# Designing a nanobody against a plasmid maintenance system killer protein

A binder for this site on the plasmid maintenance system killer protein from Bacillota must deal with two kinds of chemistry. The target's strands present hydrophobic side chains among basic ones, while the neighbouring loops are rich in aspartate. Covering such a surface means burying nonpolar groups without stranding charges or unpaired backbone atoms.

Target sequence: MEIGYDKPKLEKYFDNYTEMQKKIGPPLTKCVKLRINQLGAATTFQEYLDIGLGKPHDLSGVDHGCYGISLTANYRLVVYPDADDLSSESLSNCKKVFIKGVIDYHGSHRSVLIP

Starting nanobody: DVQLVESGGGLVQPGGSLRLSCAASGRPISFYVMGWFRQAPGKEREFVVAISAGGSTYDAVSLEGRFTISRDNAKNTVYLQINSLRPEDTAVYYCASDRPWELEEFSNPGNIDYWGQGTLVTVSS

Predicted complex (target, then binder):
């Protein structure tokens, strides 16, 4: 799929893994690179979901419309499809995904690590 | 992309009320935080009110609850009800759309993805 960024400031980290490593460390950066490559290799967002890499699941609350993709431990790559809804039909036609960031998710509390 | 078009601005008397509309197109607003900003002549654009995708609201404390936001996802439209209008409410009102991490982050205009063209509200002095 084509990969976009929710905000331009994300390019600091996703275009420069040295900056990402400074923020979140080498192991977590390696996992992010893996997920980005897997998203890039899928043709549609539904195809990515069907493969199930990183146990993607839809989020709620202020993150409604986004999906969390597992990194290490409680860390998630947060993305949203370039789609009008989350139906299988819409996601089977979705050829672009936006990166929103990286979060640390502990219990009912989350912290934004990237941006 | 989201396109936003405001309407309902005009000349009103002090103490009056006005309802602004923001029609969105290009994408459904159902996953977006929507909100309103305003810009008075010679001033910085300032936050008025926001509503999350889930319906939670956040408003500027200085506005004393006179500004009420609502959304109609089926019509892809957001509304601003302005009550007890004052001459200092004279401004261009802008609709805005974004996907912030927290609802309160919407108050920073530098974080906003999409802006409308604005609609002028004039309160007679």
């Amino acid at each position: 799929m084509e990969i976009g960024y929710d905000k331009p400031k994300l390019e600091k980290y996703f275009d420069n893994y040295t900056e990402m490593q400074k923020k979140i460390g080498p192991p977590l950066t390696k996992c992010v690179k893996l997920r980005i490559n897997q998203l890039g290799a899928a043709t549609t967002f539904q195809e990515y979901l069907d493969i199930g890499l990183g146990k993607p699941h839809d989020l709620s609350g202020v993150d409604h419309g986004c999906y969390g993709i597992s990194l290490t431990a409680n860390y998630r790559l947060v993305v949203y499809p370039d789609a009008d809804d989350l139906s299988s039909e819409s996601l089977s036609n979705c050829k672009k995904v936006f990166i929103k960031g990286v979060i640390d998710y502990h219990g009912s509390h989350r912290s934004v690590l990237i941006p | 992309d989201v396109q936003l078009v405001e309407s309902g601005g005009g000349l009103v008397q002090p103490g009056g009320s006005l309802r602004l509309s923001c029609a969105a197109s290009g994408r459904p607003i159902s996953f977006y935080v929507m909100g309103w900003f305003r810009q008075a002549p010679g001033k910085e654009r300032e936050f008025v009110v926001a509503i999350s995708a889930g319906g939670s609201t956040y408003d500027a404390v200085s506005l004393e609850g006179r500004f009420t936001i609502s959304r109609d996802n089926a019509k892809n439209t957001v509304y601003l009800q302005i009550n007890s209008l004052r001459p200092e409410d004279t401004a261009v009102y802008y609709c805005a759309s974004d996907r912030p991490w927290e609802l309160e982050e919407f108050s920073n205009p530098g974080n906003i993805d999409y802006w409308g063209q604005g609609t002028l509200v004039t309160v007679s002095s």

Residues are numbered sequentially along each chain, not by an antibody scheme. All structures and outcomes were computed rather than measured, and each effect reflects how a structure prediction rated the interface. Every trial was made on the best design so far and compared with it.

## CDR3 and the target's basic residues

In trial 1, Asp98→Tyr in CDR3 was expected to hurt greatly. The aspartate had formed a salt bridge with target Lys7, and the variant could not be placed reliably on the target. Tyrosine removes the charge and adds a bulky ring, so lost pairing, crowding or both may have been responsible. Asp98 stayed.

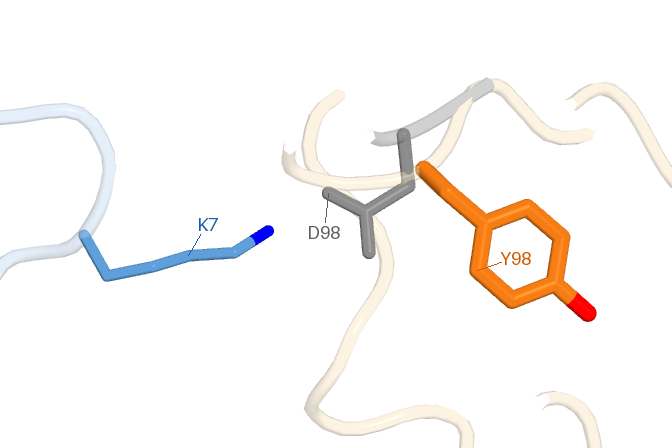
Asp98→Tyr overlaid on the earlier pose near target Lys7, with the old side chain gray, the new one orange and target residues blue. In every panel, a dashed line is a polar contact in that particular model; some don't hold up in repeat predictions, and the text doesn't count them.

Trial 2 combined Ser30→Arg/Glu102→Tyr, and the pair was expected to help. In CDR1, Ser30 had only grazed target His64, whereas the longer arginine hydrogen-bonded to the backbone of target Asp84. In CDR3, position 102 traded a salt bridge with target Arg110 for a hydrogen bond to that residue's backbone and packing against target Val112. A cation suits an acidic loop and a ring suits a nonpolar patch, so either replacement could have contributed. Both were carried forward.

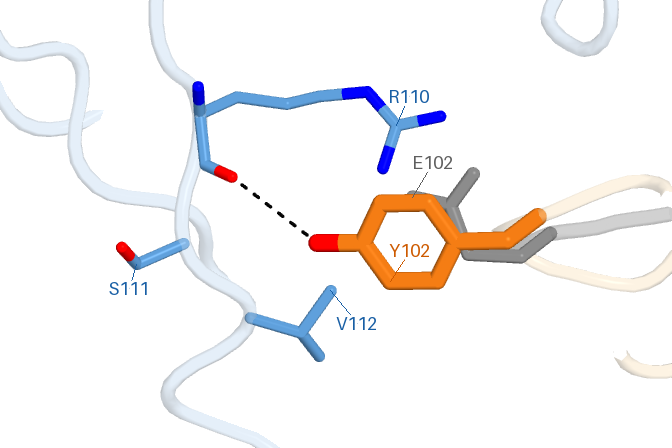
Glu102→Tyr with target Arg110, Ser111 and Val112.

For trial 3, Trp101→Phe/Tyr102→Asp, the prediction was that the pair would hurt badly. Trp101, in CDR3, had lain against target Val78, Lys100, Gly101, Ile103 and Val112, with a backbone hydrogen bond to target Arg110. No dependable complex emerged. Shrinking one ring and exchanging its neighbour for a carboxylate probably left too little nonpolar surface against the strands, though the two effects could not be separated.

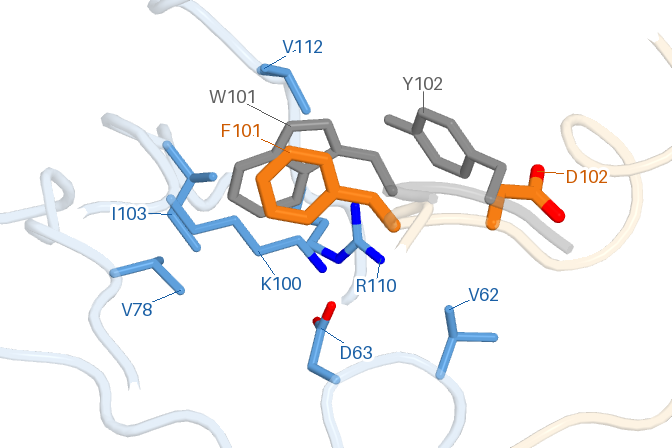
Trp101→Phe/Tyr102→Asp on the earlier pose, with target Val78, Lys100, Ile103, Arg110 and Val112.

## The target's loops and the rim of the site

Gly54→Asp, the CDR2 replacement of trial 4, was expected to make little difference. Glycine and aspartate alike only brushed target Gly61. The position apparently had room for a side chain in this pose but offered it no partner, and the glycine was kept.

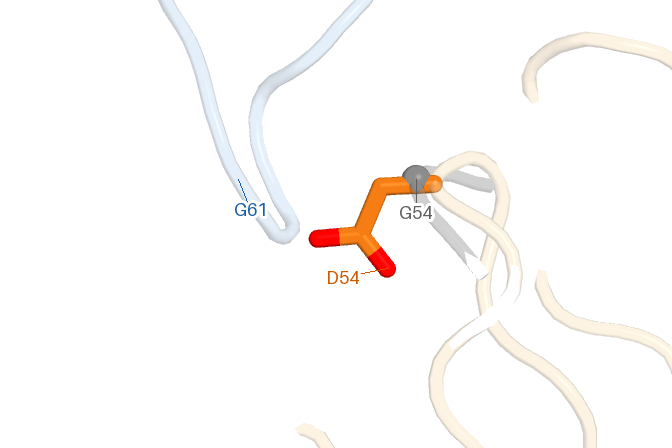
Gly54→Asp beside target Gly61.

Trial 5 introduced Phe31→Tyr/Leu103→Arg, which was expected to hurt severely. Phe31, in CDR1, had nestled against target His64, Gly65, Asp85 and Leu86, while Leu103, in CDR3, had made glancing contact with target Val62. The variant's position on the target was uncertain. The added hydroxyl may have fitted poorly between the loops, or the new charge may have been unwelcome near the valine.

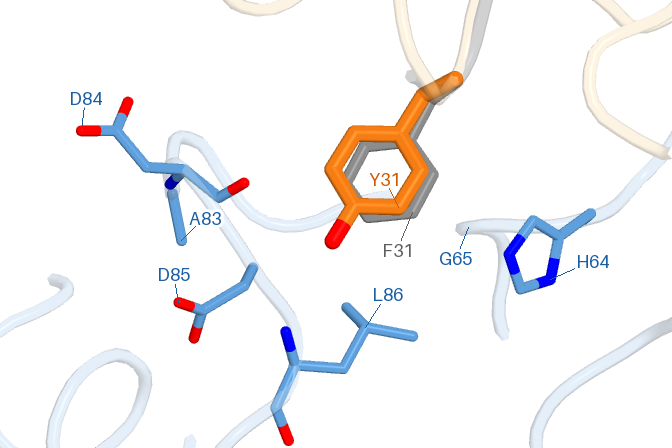
Phe31→Tyr on the earlier pose, with target His64, Gly65, Asp85 and Leu86.

In trial 6, Arg30→Gly/Tyr102→Asp was also expected to hurt a great deal. It removed the side chain that reached the backbone of target Asp84 and the ring that covered target Val112, and no clear binding mode remained. Acidity at 102 was unlikely to be the whole explanation, since the starting design had docked with glutamate there. Aspartate's shorter reach, or glycine's loosening of CDR1, may have mattered.

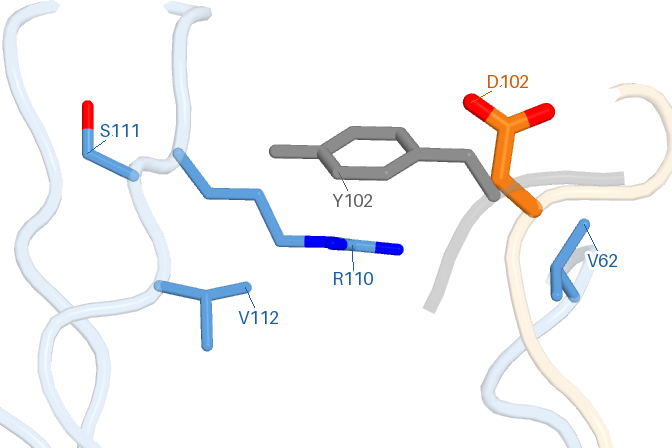
Tyr102→Asp on the earlier pose, with target Val62, Arg110, Ser111 and Val112.

Made alone in trial 7, Phe31→His was expected to hurt markedly. The histidine hydrogen-bonded to target His64 and still touched target Gly65, but the packing against target Asp85 and Leu86 disappeared. Elsewhere, the binder's Trp101 gained contact with target Arg110. The new interactions apparently did not repay the loss of a larger, hydrophobic ring spanning both loops.

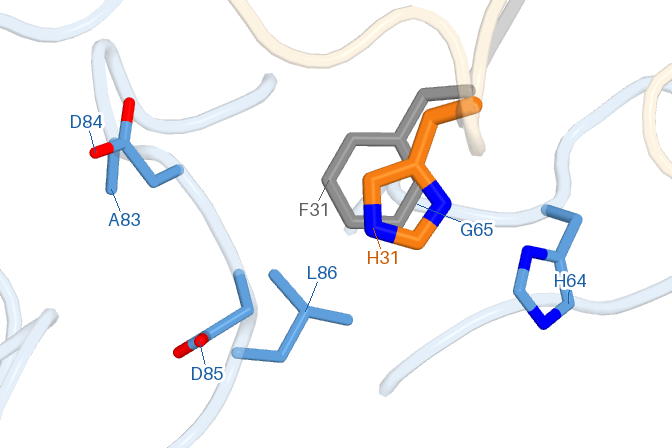
Phe31→His with target His64, Gly65, Asp85 and Leu86.

Trial 8 paired two CDR3 replacements, Leu103→Pro/Asp113→Asn, and they were expected to hurt heavily. Asp113 had packed and formed a salt bridge with target Lys7, while lying close to the like charge of target Asp6. Asparagine would remove the attraction along with the repulsion, and proline could distort the loop near target Val62. With no trustworthy pose, the cause remained open.

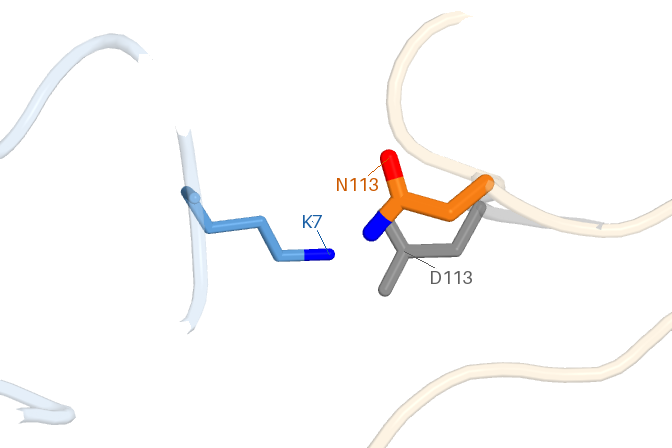
Asp113→Asn on the earlier pose, near target Lys7.

The single replacement Phe31→Thr, in trial 9, was expected to hurt sharply. The prediction no longer settled on a complex. A short, polar side chain probably could not fill the space from target His64 to Leu86, which agreed with the histidine result: this position seemed to need both size and hydrophobicity.

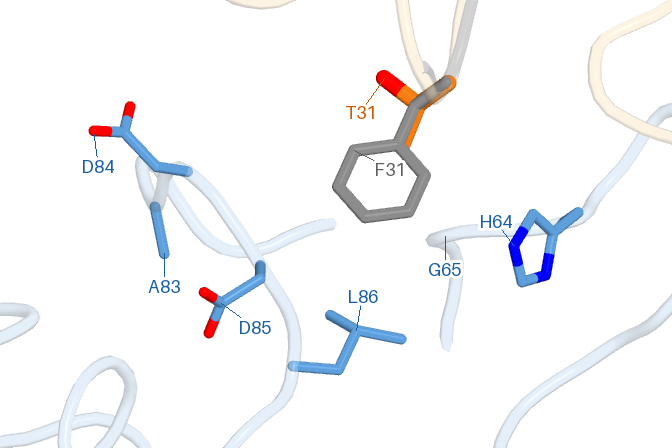
Phe31→Thr on the earlier pose, with target His64, Gly65, Asp85 and Leu86.

Trial 10 made Val33→Thr in CDR1, a replacement expected to help. Neither side chain touched the target consistently, but CDR2 gained contacts: Ser52 packed against target Val62, and Gly54 formed a backbone-to-backbone hydrogen bond with target Gly61. Threonine has nearly the shape of valine, with a hydroxyl in place of a methyl group, and it may have acted indirectly by adjusting how the binder's loops sat. Thr33 joined Arg30 and Tyr102 in the best design so far.

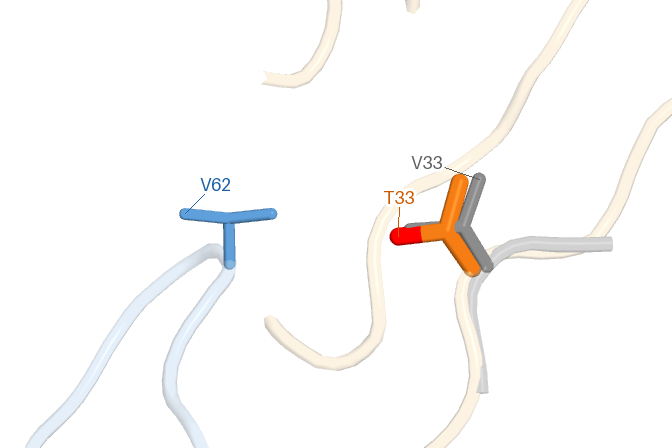
Val33→Thr with target Val62.

## The strand face and the loops that flank it

Pro28→Arg/Trp101→Ser, in trial 11, was expected to hurt by a wide margin. In CDR1, Arg28 packed against target Asp84 as the proline had. Ser101 kept the backbone hydrogen bond to target Arg110, but of the tryptophan's packing partners only target Val112 remained. Although the binder's Tyr102 gained a hydrogen bond to that valine's backbone, binder Arg27 lost its salt bridge to target Asp82, Ser52 left target Val62, and Arg99 lost its backbone hydrogen bond to target Lys100. Uncovering the hydrophobic strand face was the likelier cause, though removing the proline may have added to it.

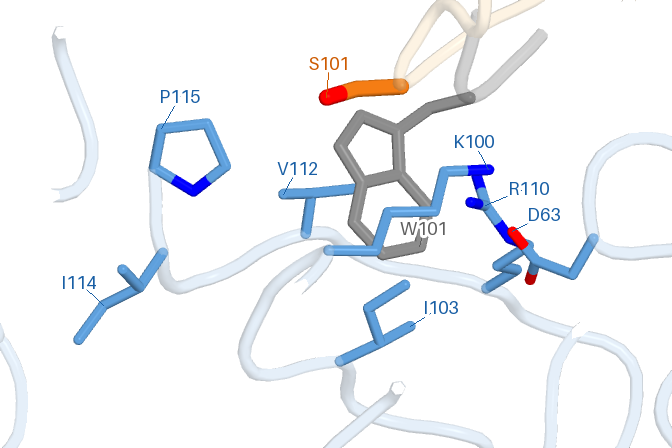
Trp101→Ser with target Lys100, Ile103, Arg110 and Val112.

In trial 12, Gly54→Thr was expected to hurt greatly. The glycine had been hydrogen-bonded to target Gly61 through its backbone, and the variant yielded no convincing complex. Aspartate had been tolerated here, but before that bond formed. The closer approach may have left less room, or threonine's branched side chain may have suited the turn less well than aspartate's.

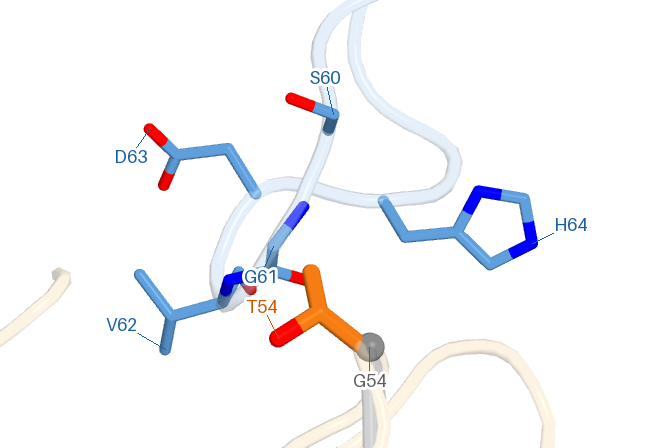
Gly54→Thr on the earlier pose, beside target Ser60 through His64.

Trial 13 tested Arg99→Ile/Asp113→Gln in CDR3, and these were expected to hurt badly. Arg99 had rested on target Tyr80 and made a backbone hydrogen bond to target Lys100, while Asp113 had paired with target Lys7. The variant could not be docked with any certainty. Isoleucine lacks arginine's reach and flat guanidinium group, and glutamine cannot form a salt bridge, so either loss was plausible. As in trial 8, neutralizing Asp113 had not been tested alone.

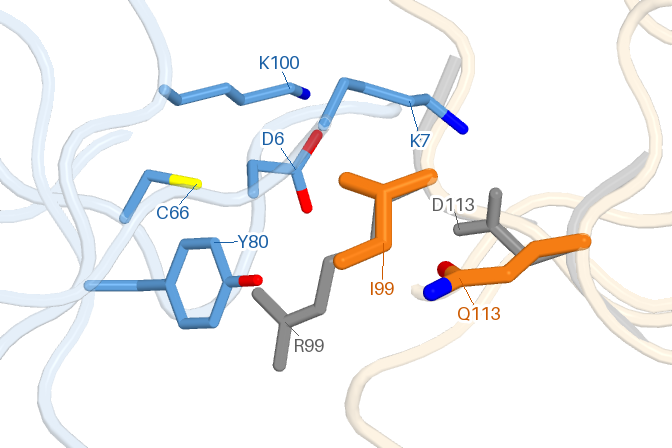
Arg99→Ile/Asp113→Gln on the earlier pose, with target Asp6, Lys7, Tyr80 and Lys100.

With Arg27→Gly/Trp101→Phe, trial 14 was expected to hurt substantially. Phe101 kept the tryptophan's partners and backbone hydrogen bond, and also packed against target Arg110. In CDR1, Gly27 lost the salt bridge to target Asp82 and made no lasting contact. The missing charge pair was the most visible change, but a smaller ring can touch the same residues while burying less surface, so the phenylalanine could not be excused.

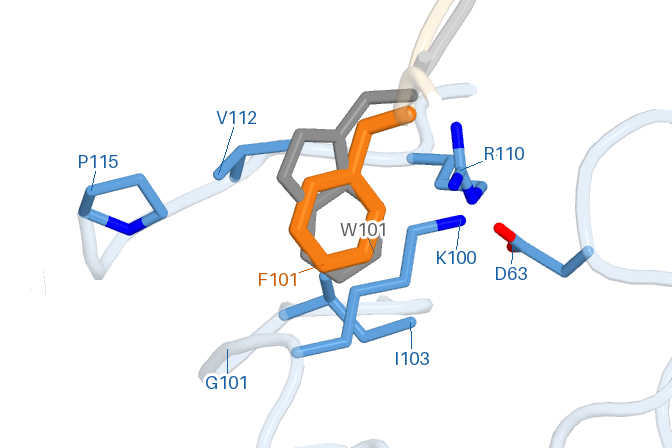
Trp101→Phe with target Lys100, Gly101, Ile103, Arg110 and Val112.

Trial 15 restored two starting residues, Arg30→Ser/Thr33→Val, and the reversal was expected to hurt considerably. By this stage Arg30 only skimmed target His64, Asp84 and Asp85, and the serine skimmed His64 alone. The binder's Arg27 gained a salt bridge to target Asp84, but Gly54 lost its backbone hydrogen bond to target Gly61. That loss mirrored trial 10 and supported an indirect role for Thr33, while leaving the share of Arg30 unresolved.

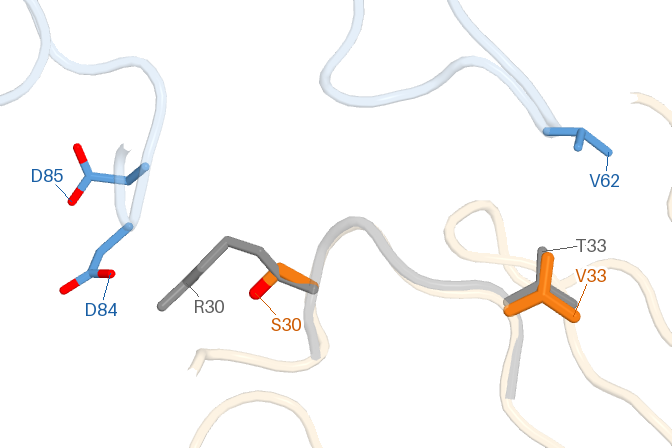
Arg30→Ser/Thr33→Val with target Val62, Asp84 and Asp85.

In trial 16, Ser52→His/Arg99→Tyr was expected to hurt severely. The small CDR2 serine had fitted against target Val62, and Arg99 had lain on target Tyr80. No reliable arrangement of the two proteins was found. Both replacements put rigid rings where a compact or flexible side chain had been, so either may have fitted poorly.

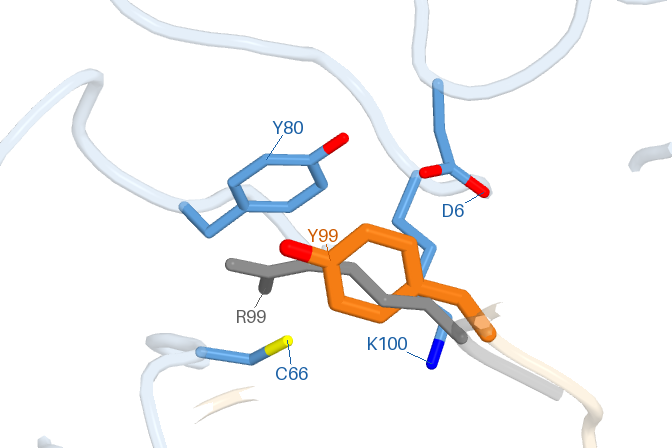
Arg99→Tyr on the earlier pose, with target Asp6, Cys66, Tyr80 and Lys100.

Arg30→Gly/Trp101→Phe, in trial 17, was expected to hurt greatly. Gly30 retained only a faint contact with target His64. Phe101 kept its backbone hydrogen bond and most of the packing, but lost target Val78 and picked up target Pro115, while the binder's Arg99 lost its backbone hydrogen bond to target Lys100. The smaller ring may have seated CDR3 differently. Every variant lacking Trp101 fared much worse, although each also carried another replacement.

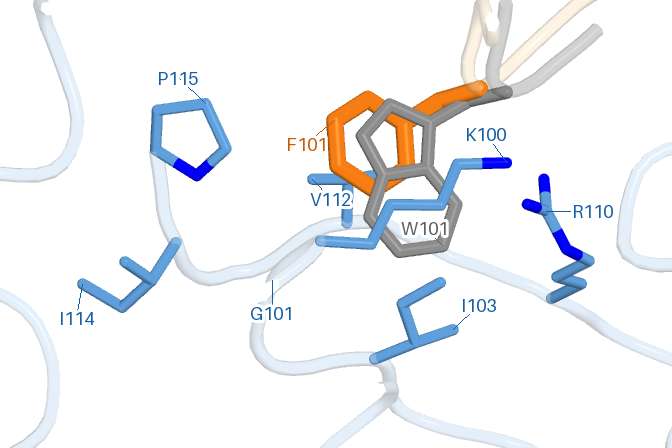
Trp101→Phe with target Lys100, Ile103, Arg110, Val112 and Pro115.

## The complete interface

The best design overall came from trial 10 and carried Ser30→Arg/Val33→Thr/Glu102→Tyr. Its interface was predicted with confidence and rated far above that of the starting nanobody.

Final sequence: DVQLVESGGGLVQPGGSLRLSCAASGRPIRFYTMGWFRQAPGKEREFVVAISAGGSTYDAVSLEGRFTISRDNAKNTVYLQINSLRPEDTAVYYCASDRPWYLEEFSNPGNIDYWGQGTLVTVSS

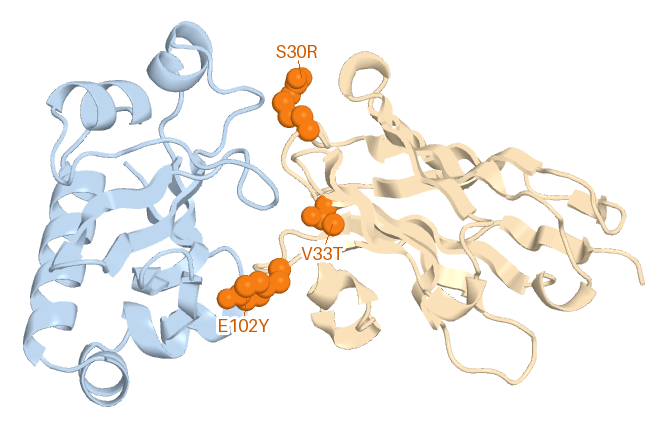
The final complex, with the target pale blue, the binder pale orange and the side chains that differ from the start shown as orange spheres.

## What this target wants from a binder

The predictions favored large aromatic side chains in two regions. On the strands, binder Trp101 covered the patch around target Val78, Ile103 and Val112, with Tyr102 beside it and backbone hydrogen bonds to target Lys100 and Arg110. Between the loops, binder Phe31 reached from target His64 to Leu86. Smaller or more polar side chains fared poorly at 31, and the paired replacements suggested the same at 101.

Around these rings, the predictions favored complementary charges: binder Asp98 and Asp113 toward target Lys7, and binder Arg27 toward target Asp82. They also favored keeping Arg99 against target Tyr80 and Arg30 near the acidic loop. Among these positions, only Asp98 was tested alone.

Near target Gly61 and Val62, the favored arrangement was a compact CDR2, with Ser52 and Gly54 apparently supported by Thr33. The changes to avoid were threonine at 54, shrinking the aromatic side chains, removing the paired charges, and giving up broad hydrophobic packing for a new polar contact.